# Tuning a minibinder against elongation factor Ts

The target is bacterial elongation factor Ts: MIDKIKQLREQTGISIAECKKALEKTNGDMEKAMEALRERSRELVDKKAGAETKEGIIESYIHSNSKIGALVELNCQTDFVALNQDFRALAKDLAMQIAATEVENIDDLLAHPFIKDPSKTIQDLINESIAKLGENIKISKFVRFAI

The starting binder is: QSEKERLRREVLSEMDAYLKRMGISDKKRAKIMKKIEKIVNKIEKSGEVPISVEKVVSFLMQEQVDELAEADEDTIELTAKMILEEAKEEAAAQ

In silico complex, binder last:
């Protein structure tokens, strides 16, 4: 039980209480519990979607050739999340993605496969972070330079 | 003892500040804080040291804090156990 709950929480970012409920509801079936938690994750994201994101960070990436660079503004609700290590790692991954791809706007970026794990879109990556960190997270704007 | 009192005081202070920043009502915040206190008490009773304030706070922030207000004793105990296990794993990795 505890090992299964730990695995579910690590993979979904969802609370212990919800992971426990999902396992109980599915009689310990991990695949069905994971599916239920993915649905729950969408509900949590939807609940957070209207929350204002007045905190955040600006993060940068300069490619090793010094000819491509990007900045991204990633916003969240509180300075507690803005200082969180997982949030800052997300911002760095987004800056790297922007530098690596020539997306034209935020919608194109969100729909793009994540270069480190192409099974996920950037939207999926952000939604996972919202569920894990418990705050709304939005990309406010970005810029890319190439020479 | 002084380290245990510091851990308890600082975790409760940080979580109370976090819940205020999230806009949670005073009444609901009081309920949540009672559950957090129970979790911290179980961590302290285990006698495992050191556990950082940052680790406990970061873990609790992930636990849909609105639902903590209604957490049962099994969930409280499980939460404390998982915090302790993560702290042990981090200590072993260093």
């Amino acid at each position: 039980m505890i090992d299964k709950i730990k695995q579910l929480r690590e993979q979904t970012g969802i609370s212990i209480a919800e992971c426990k409920k999902a396992l109980e509801k599915t009689n310990g079936d991990m695949e069905k519990a994971m599916e239920a938690l993915r649905e729950r994750s969408r509900e949590l994201v939807d609940k957070k979607a209207g929350a204002e994101t007045k905190e955040g960070i600006i993060e940068s990436y300069i490619h090793s050739n010094s000819k491509i660079g990007a900045l991204v503004e990633l916003n969240c609700q509180t300075d507690f999340v803005a200082l969180n290590q997982d949030f800052r790692a997300l911002a760095k991954d987004l800056a790297m993605q922007i530098a690596a791809t020539e997306v034209e706007n935020i919608d194109d970026l969100l729909a793009h496969p994540f270069i480190k794990d192409p099974s996920k879109t950037i939207q999926d990556l952000i939604n996972e972070s919202i569920a894990k960190l418990g705050e709304n997270i939005k990309i406010s704007k970005f810029v890319r330079f190439a020479i | 003892q002084s380290e245990k009192e510091r851990l308890r005081r600082e975790v409760l202070s940080e979580m109370d500040a976090y819940l205020k920043r999230m806009g949670i009502s005073d009444k609901k915040r009081a309920k949540i804080m009672k559950k957090i206190e129970k979790i911290v008490n179980k961590i302290e009773k285990s006698g495992e040291v050191p556990i950082s304030v940052e680790k406990v706070v970061s873990f609790l922030m992930q636990e849909q804090v609105d639902e903590l207000a209604e957490a049962d004793e099994d969930t409280i105990e499980l939460t404390a156990k998982m915090i302790l296990e993560e702290a042990k794993e981090e200590a072993a990795a260093q």

Nothing here is measured: all structures and effects on binding are computational predictions.

## Around the target's Phe80 and Arg9

We begin with the swaps Tyr18Phe and Arg21Leu in the binder's first helix. Both old residues lie against the target's Phe80, and the arginine forms salt bridges with its Glu55 and Asp79. The predicted interaction suffers, and the variant cannot be placed reliably. Leucine cannot pair with acids, which may contribute. The starting design remains the parent sequence, our best so far.

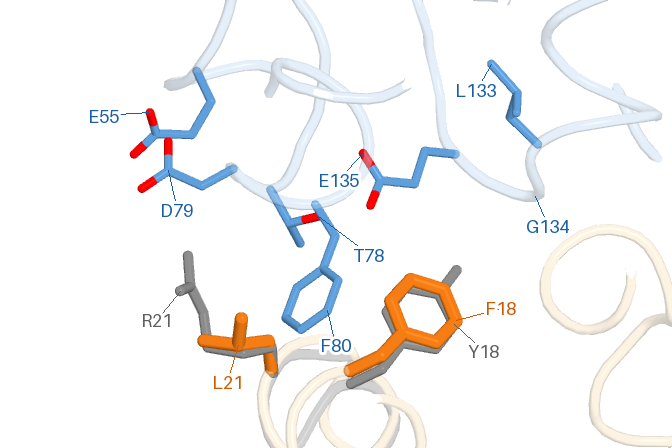
Arg21Leu and Tyr18Phe near the target's Glu55, Asp79 and Phe80, with old side chains gray, new ones orange and target residues blue. Dashes in these pictures mark polar contacts in a single prediction; the text goes by what most predictions agree on, which may be fewer bonds.

Next come Phe59Asn, Glu63Asp and Glu86Gln. The phenylalanine covers the target's Arg9 and Ile16, both glutamates pair with Arg9, and Glu63 hydrogen-bonds to Ile16's backbone. If we introduce these swaps, we see much looser predicted binding, and we drop them. No dependable pose emerges; perhaps this patch loses too much packing and charge pairing at once.

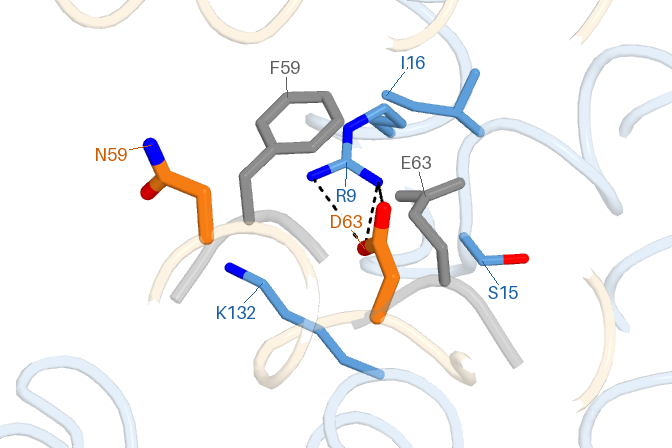
Glu63Asp and Phe59Asn near the target's Arg9, Ser15 and Ile16.

Now take Glu14Gln, Glu63Gln and Asp74Glu. The binder's Glu14 grazes the target's Phe80, Glu63 engages Arg9, Ser15 and Ile16, and Asp74 just reaches Lys20. The model reports improved binding, so this becomes the parent sequence. Gln63 gives up its salt bridge but keeps its packing and backbone hydrogen bond, while Gln14 still only grazes. The longer Glu74 pairs with the target's Lys20, a plausible gain despite the like charge of nearby Glu24.

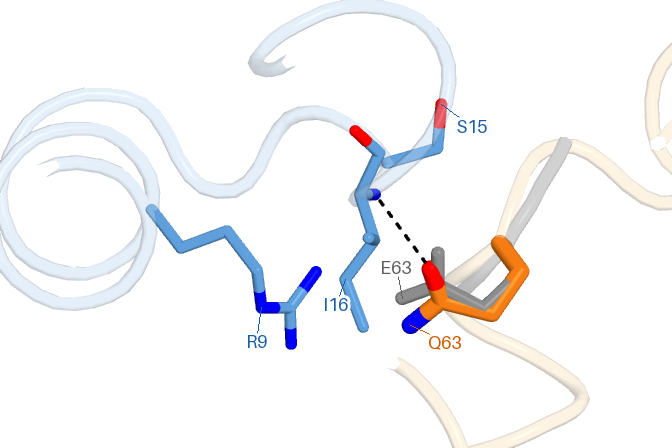
Glu63Gln beside the target's Arg9, Ser15 and Ile16.

Consider Tyr18Ile, Arg21Glu and Asp72Glu. The tyrosine and arginine flank the target's Phe80, with the arginine bridging to Glu55 and Asp79; the aspartate pairs with Lys20. The target is predicted to associate far less readily with this variant, which we discard. Its placement is uncertain, but an acid facing target acids would be expected to repel them.

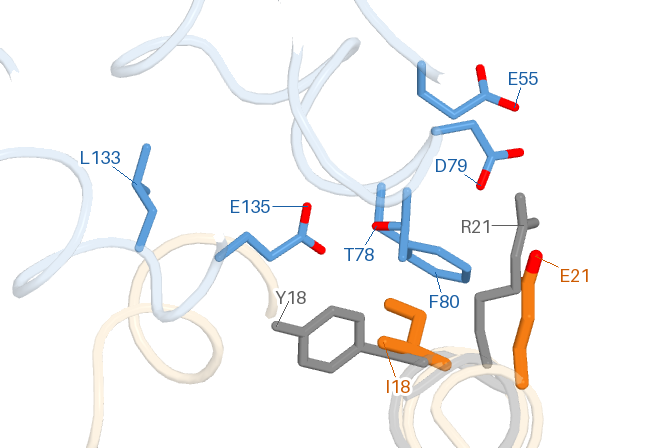
Arg21Glu and Tyr18Ile, laid onto the earlier design's pose, near the target's Glu55, Asp79 and Phe80.

## Along the target's Lys20 and Ser15

Here we evaluate Met61Thr and Glu74Gln. The methionine rests on the target's Phe80 and Val81, and the glutamate pairs with Lys20. The result is a much looser predicted binder, so the parent sequence stays. The short threonine only skims Phe80 and Leu133, and Gln74 offers Lys20 a hydrogen bond instead of a salt bridge. The binder's Gln62 also loses the target's Arg9 and Lys132, suggesting wider disruption.

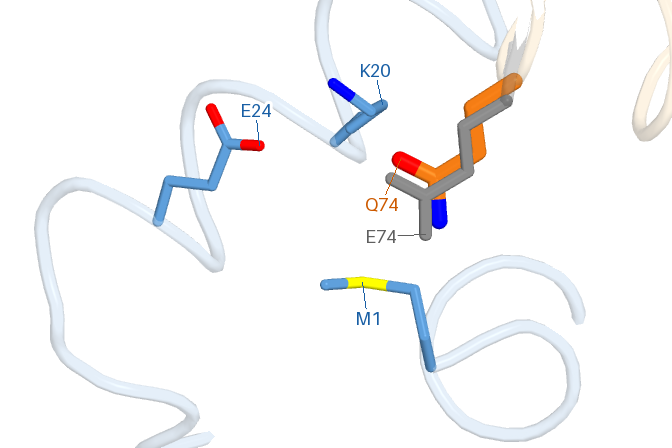
Glu74Gln beside the target's Lys20 and Glu24.

We turn to Asp66Thr, Glu74Tyr and Met82Ala. The aspartate brushes the target's Lys47, the glutamate pairs with Lys20, and the methionine nestles among Ile2, Lys6 and Ile16. The modelled interaction suffers badly, and we leave these behind. No trustworthy arrangement appears, though alanine would probably leave a gap and tyrosine cannot supply the charge.

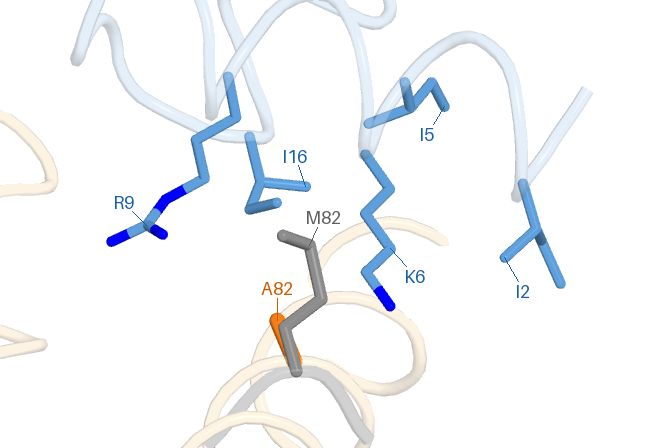
Met82Ala among the target's Ile2, Lys6 and Ile16.

The next variant carries Tyr18Leu, Ser58His and Gln64Ile. The tyrosine meets the target's Phe80, and the serine hydrogen-bonds to Asn84. The glutamine, in a loop, touches Ser15 and Leu44 and hydrogen-bonds to Ala131's backbone. Introducing these gives far looser predicted binding, so we keep the parent sequence. Most contacts survive, but isoleucine's side chain cannot make the bond to Ala131, one possible cost.

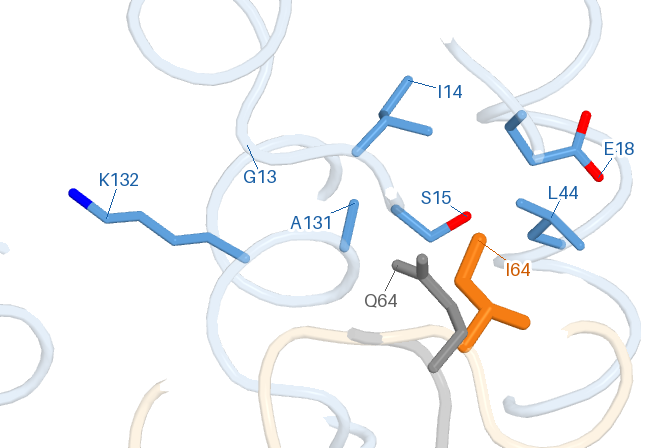
Gln64Ile near the target's Ser15, Leu44 and Ala131.

What about Ala17Gly, Tyr18Val and Glu67Leu? The alanine grazes the target's Phe80, the tyrosine presses against it, and the glutamate pairs with Arg40 while lying near Glu18. The model gives severely impaired binding, and none is retained. Gly17 makes no lasting contact, Val18 still reaches Phe80, and Leu67 forfeits the salt bridge. That loss may outweigh relief from the target's Glu18, and glycine may also loosen the helix.

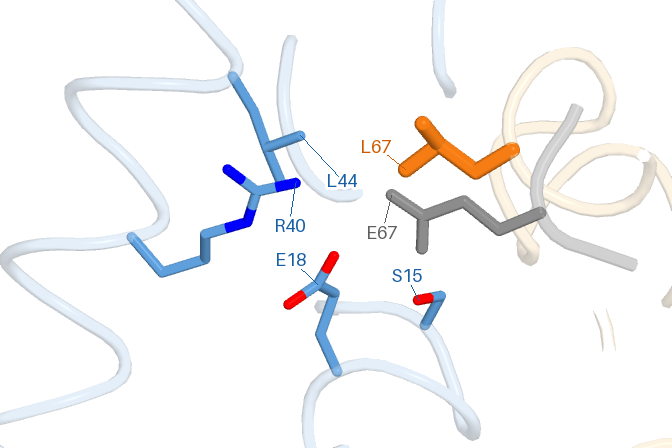
Glu67Leu near the target's Glu18, Arg40 and Leu44.

Now we try Gln63Leu and Glu74Lys. The glutamine hydrogen-bonds to the backbone of the target's Ile16, and the glutamate pairs with Lys20. The predicted complex forms much less readily, so the parent sequence stands. The pose is unresolved, but leucine cannot make that bond, and lysine would face another positive charge.

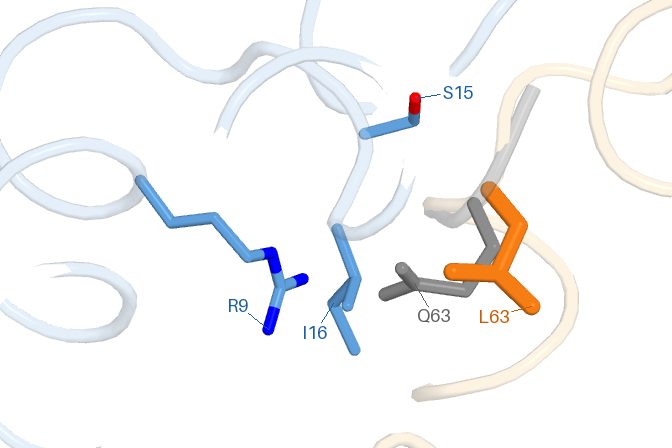
Gln63Leu beside the target's Arg9, Ser15 and Ile16.

## The patches at the target's Phe80 and Ile16

Ala17Lys and Arg21Lys come next. The alanine is at the fringe of the target's Phe80, while the arginine contacts that ring, Glu55 and Asp79. This variant is a tighter predicted binder and becomes the parent sequence. Lys17 now lies against Phe80. Lys21 loses Glu55 but keeps Asp79 and Phe80 and adds Thr78. Lysine's long hydrocarbon stem may help cover the ring, although neither swap is tested alone. Elsewhere, the binder's Gln62 loses its hydrogen bond to the target's Arg9.

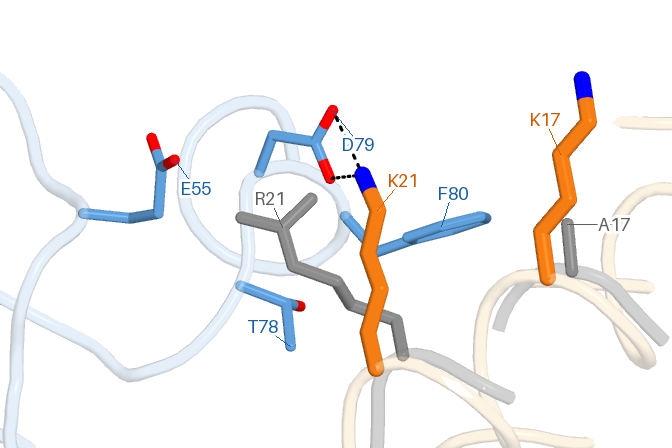
Arg21Lys and Ala17Lys near the target's Thr78, Asp79 and Phe80.

We move to Gln62Met and Asp72Gly. The glutamine leans on the target's Lys132, and the aspartate pairs with Lys20. The computed interaction suffers greatly, and we set both aside. Methionine keeps Lys132 and adds Leu133, but glycine has no stable contact. The missing salt bridge and a floppier loop are plausible causes.

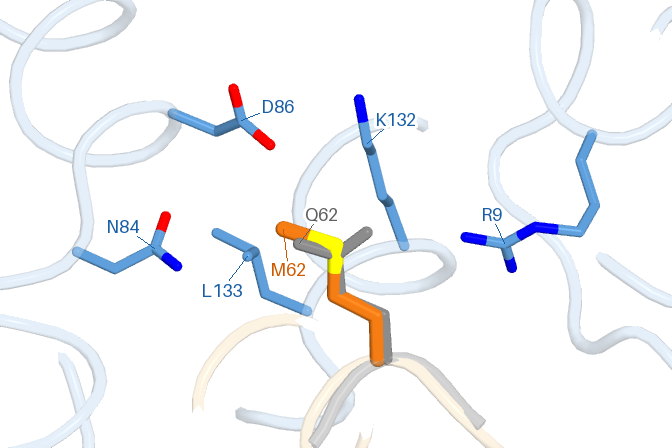
Gln62Met near the target's Lys132 and Leu133.

Take Phe59Leu with Glu74Pro. The phenylalanine sits against the target's Ile16, and the glutamate pairs with Lys20. With these swaps we see far looser predicted binding, so the parent sequence is unchanged. The model settles on no reliable pose. Proline removes the charge and may distort the binder's fourth helix.

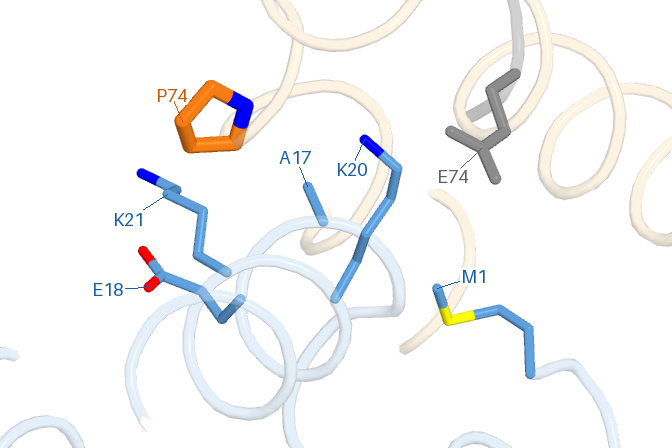
Glu74Pro, laid onto the earlier design's pose, near the target's Ala17 and Lys20.

Now pair Phe59Leu with Met82Ile. Both old residues touch the target's Ile16, and the methionine also reaches Ile2 and Lys6. The model returns improved binding, giving us a new parent sequence. Ile82 keeps those partners, while Leu59 merely brushes Arg9, so their own contacts do not explain the gain. A subtle reseating might: the binder's Gln62 regains its bond to the target's Arg9 and Glu67 pairs with Lys47, though some other contacts lapse. Since leucine is tolerated here, proline looks the likelier problem in the previous variant.

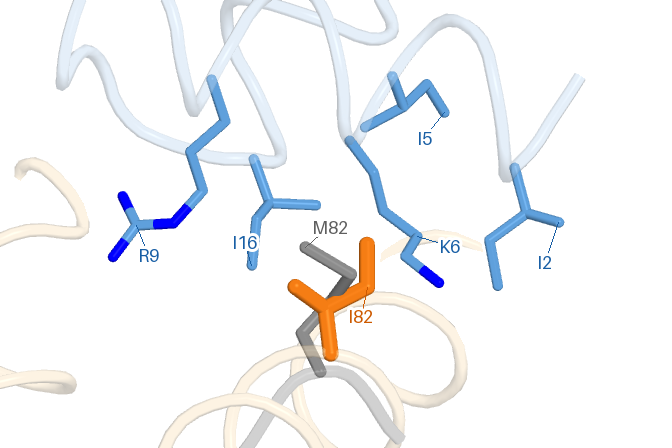
Met82Ile among the target's Ile2, Lys6 and Ile16.

## Around the target's Lys132 and Lys47

Consider Met22Arg, Val57Met and Gln62Gly. The methionine touches the target's Thr78 and Glu135, the valine meets Phe80, and the glutamine contacts Lys132 and hydrogen-bonds to Arg9. The variant is predicted to associate less readily, and we pass over it. Met57 keeps Phe80, and Arg22 bonds to the backbone of the target's Gly134 but approaches the positive Lys48. That repulsion, or glycine's loss of the Arg9 bond, could be responsible.

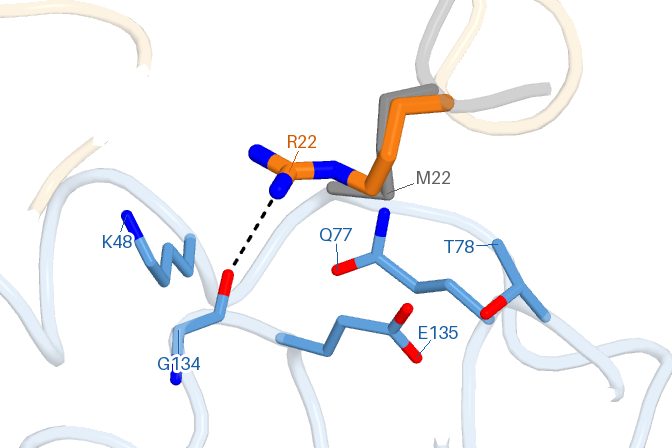
Met22Arg near the target's Lys48, Thr78, Gly134 and Glu135.

Here we evaluate Lys21Arg and Gln62Val. The lysine engages the target's Asp79 and Phe80, and the glutamine engages Arg9 and Lys132. The result is a far looser predicted binder, which we do not keep. Arginine recovers the Glu55 salt bridge, but valine cannot bond to Arg9, and the binder's Gln14 and Val57 slip off the target's Phe80. Those losses apparently outweigh the added charge pair.

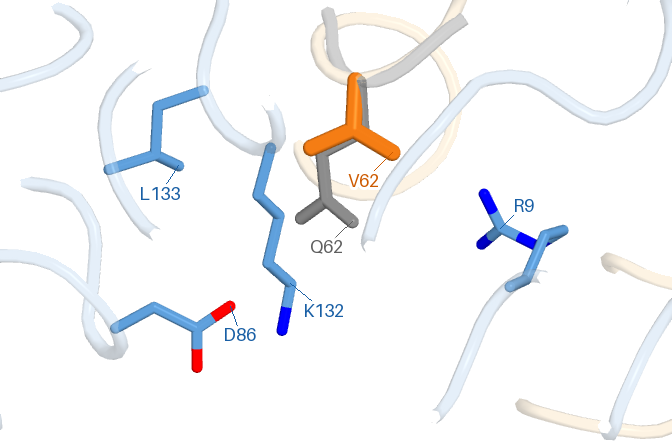
Gln62Val near the target's Arg9 and Lys132.

Then we have Gln64Leu and Asp66Gln. The glutamine hydrogen-bonds to the backbone of the target's Ala131, and the aspartate now pairs with Lys47. The predicted interaction suffers, and the parent sequence stays. Leucine still touches Ser15 and Leu44, but both polar links disappear, suggesting that packing alone serves this loop poorly.

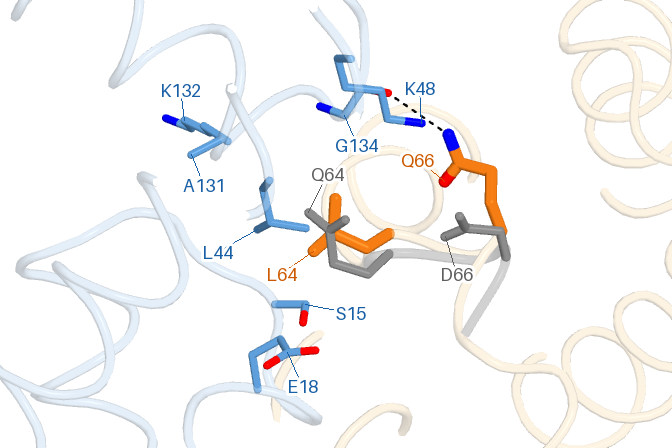
Gln64Leu and Asp66Gln near the target's Ser15, Leu44, Lys48 and Ala131.

## The interface as a whole

The best design carries Glu14Gln, Ala17Lys, Arg21Lys, Phe59Leu, Glu63Gln, Asp74Glu and Met82Ile. It is predicted to bind far better than the start, with a confidently modelled interface.

Its sequence is: QSEKERLRREVLSQMDKYLKKMGISDKKRAKIMKKIEKIVNKIEKSGEVPISVEKVVSLLMQQQVDELAEADEETIELTAKIILEEAKEEAAAQ

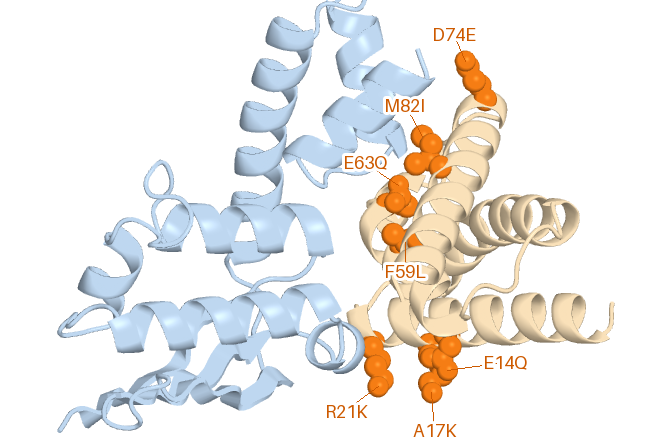
The final complex, with the target pale blue, the binder pale orange and side chains that differ from the start as orange spheres.

So what does this target want? Because the swaps come in groups, each preference is an inference. The predictions favor surrounding the target's Phe80 with the binder's Lys17, Tyr18, Lys21, Val57 and Met61, with a positive charge at 21 facing the target's Asp79. They favor a sizeable hydrophobic residue at binder position 82, against the target's Ile2 and Ile16.

They also favor glutamines at binder positions 62, 63 and 64, hydrogen-bonding to the target's Arg9 and the backbones of its Ile16 and Ala131. Acids suit the target's basic residues: binder positions 72 and 74 for Lys20, 66 and 67 for Lys47 and Arg40, and 85 and 86 for Lys6 and Arg9.

The predictions argue against trading those glutamines for hydrophobic side chains, neutralizing or reversing those charges, replacing the binder's Tyr18, shrinking its Met61 or Ile82, and putting glycine or proline into the contacting helices.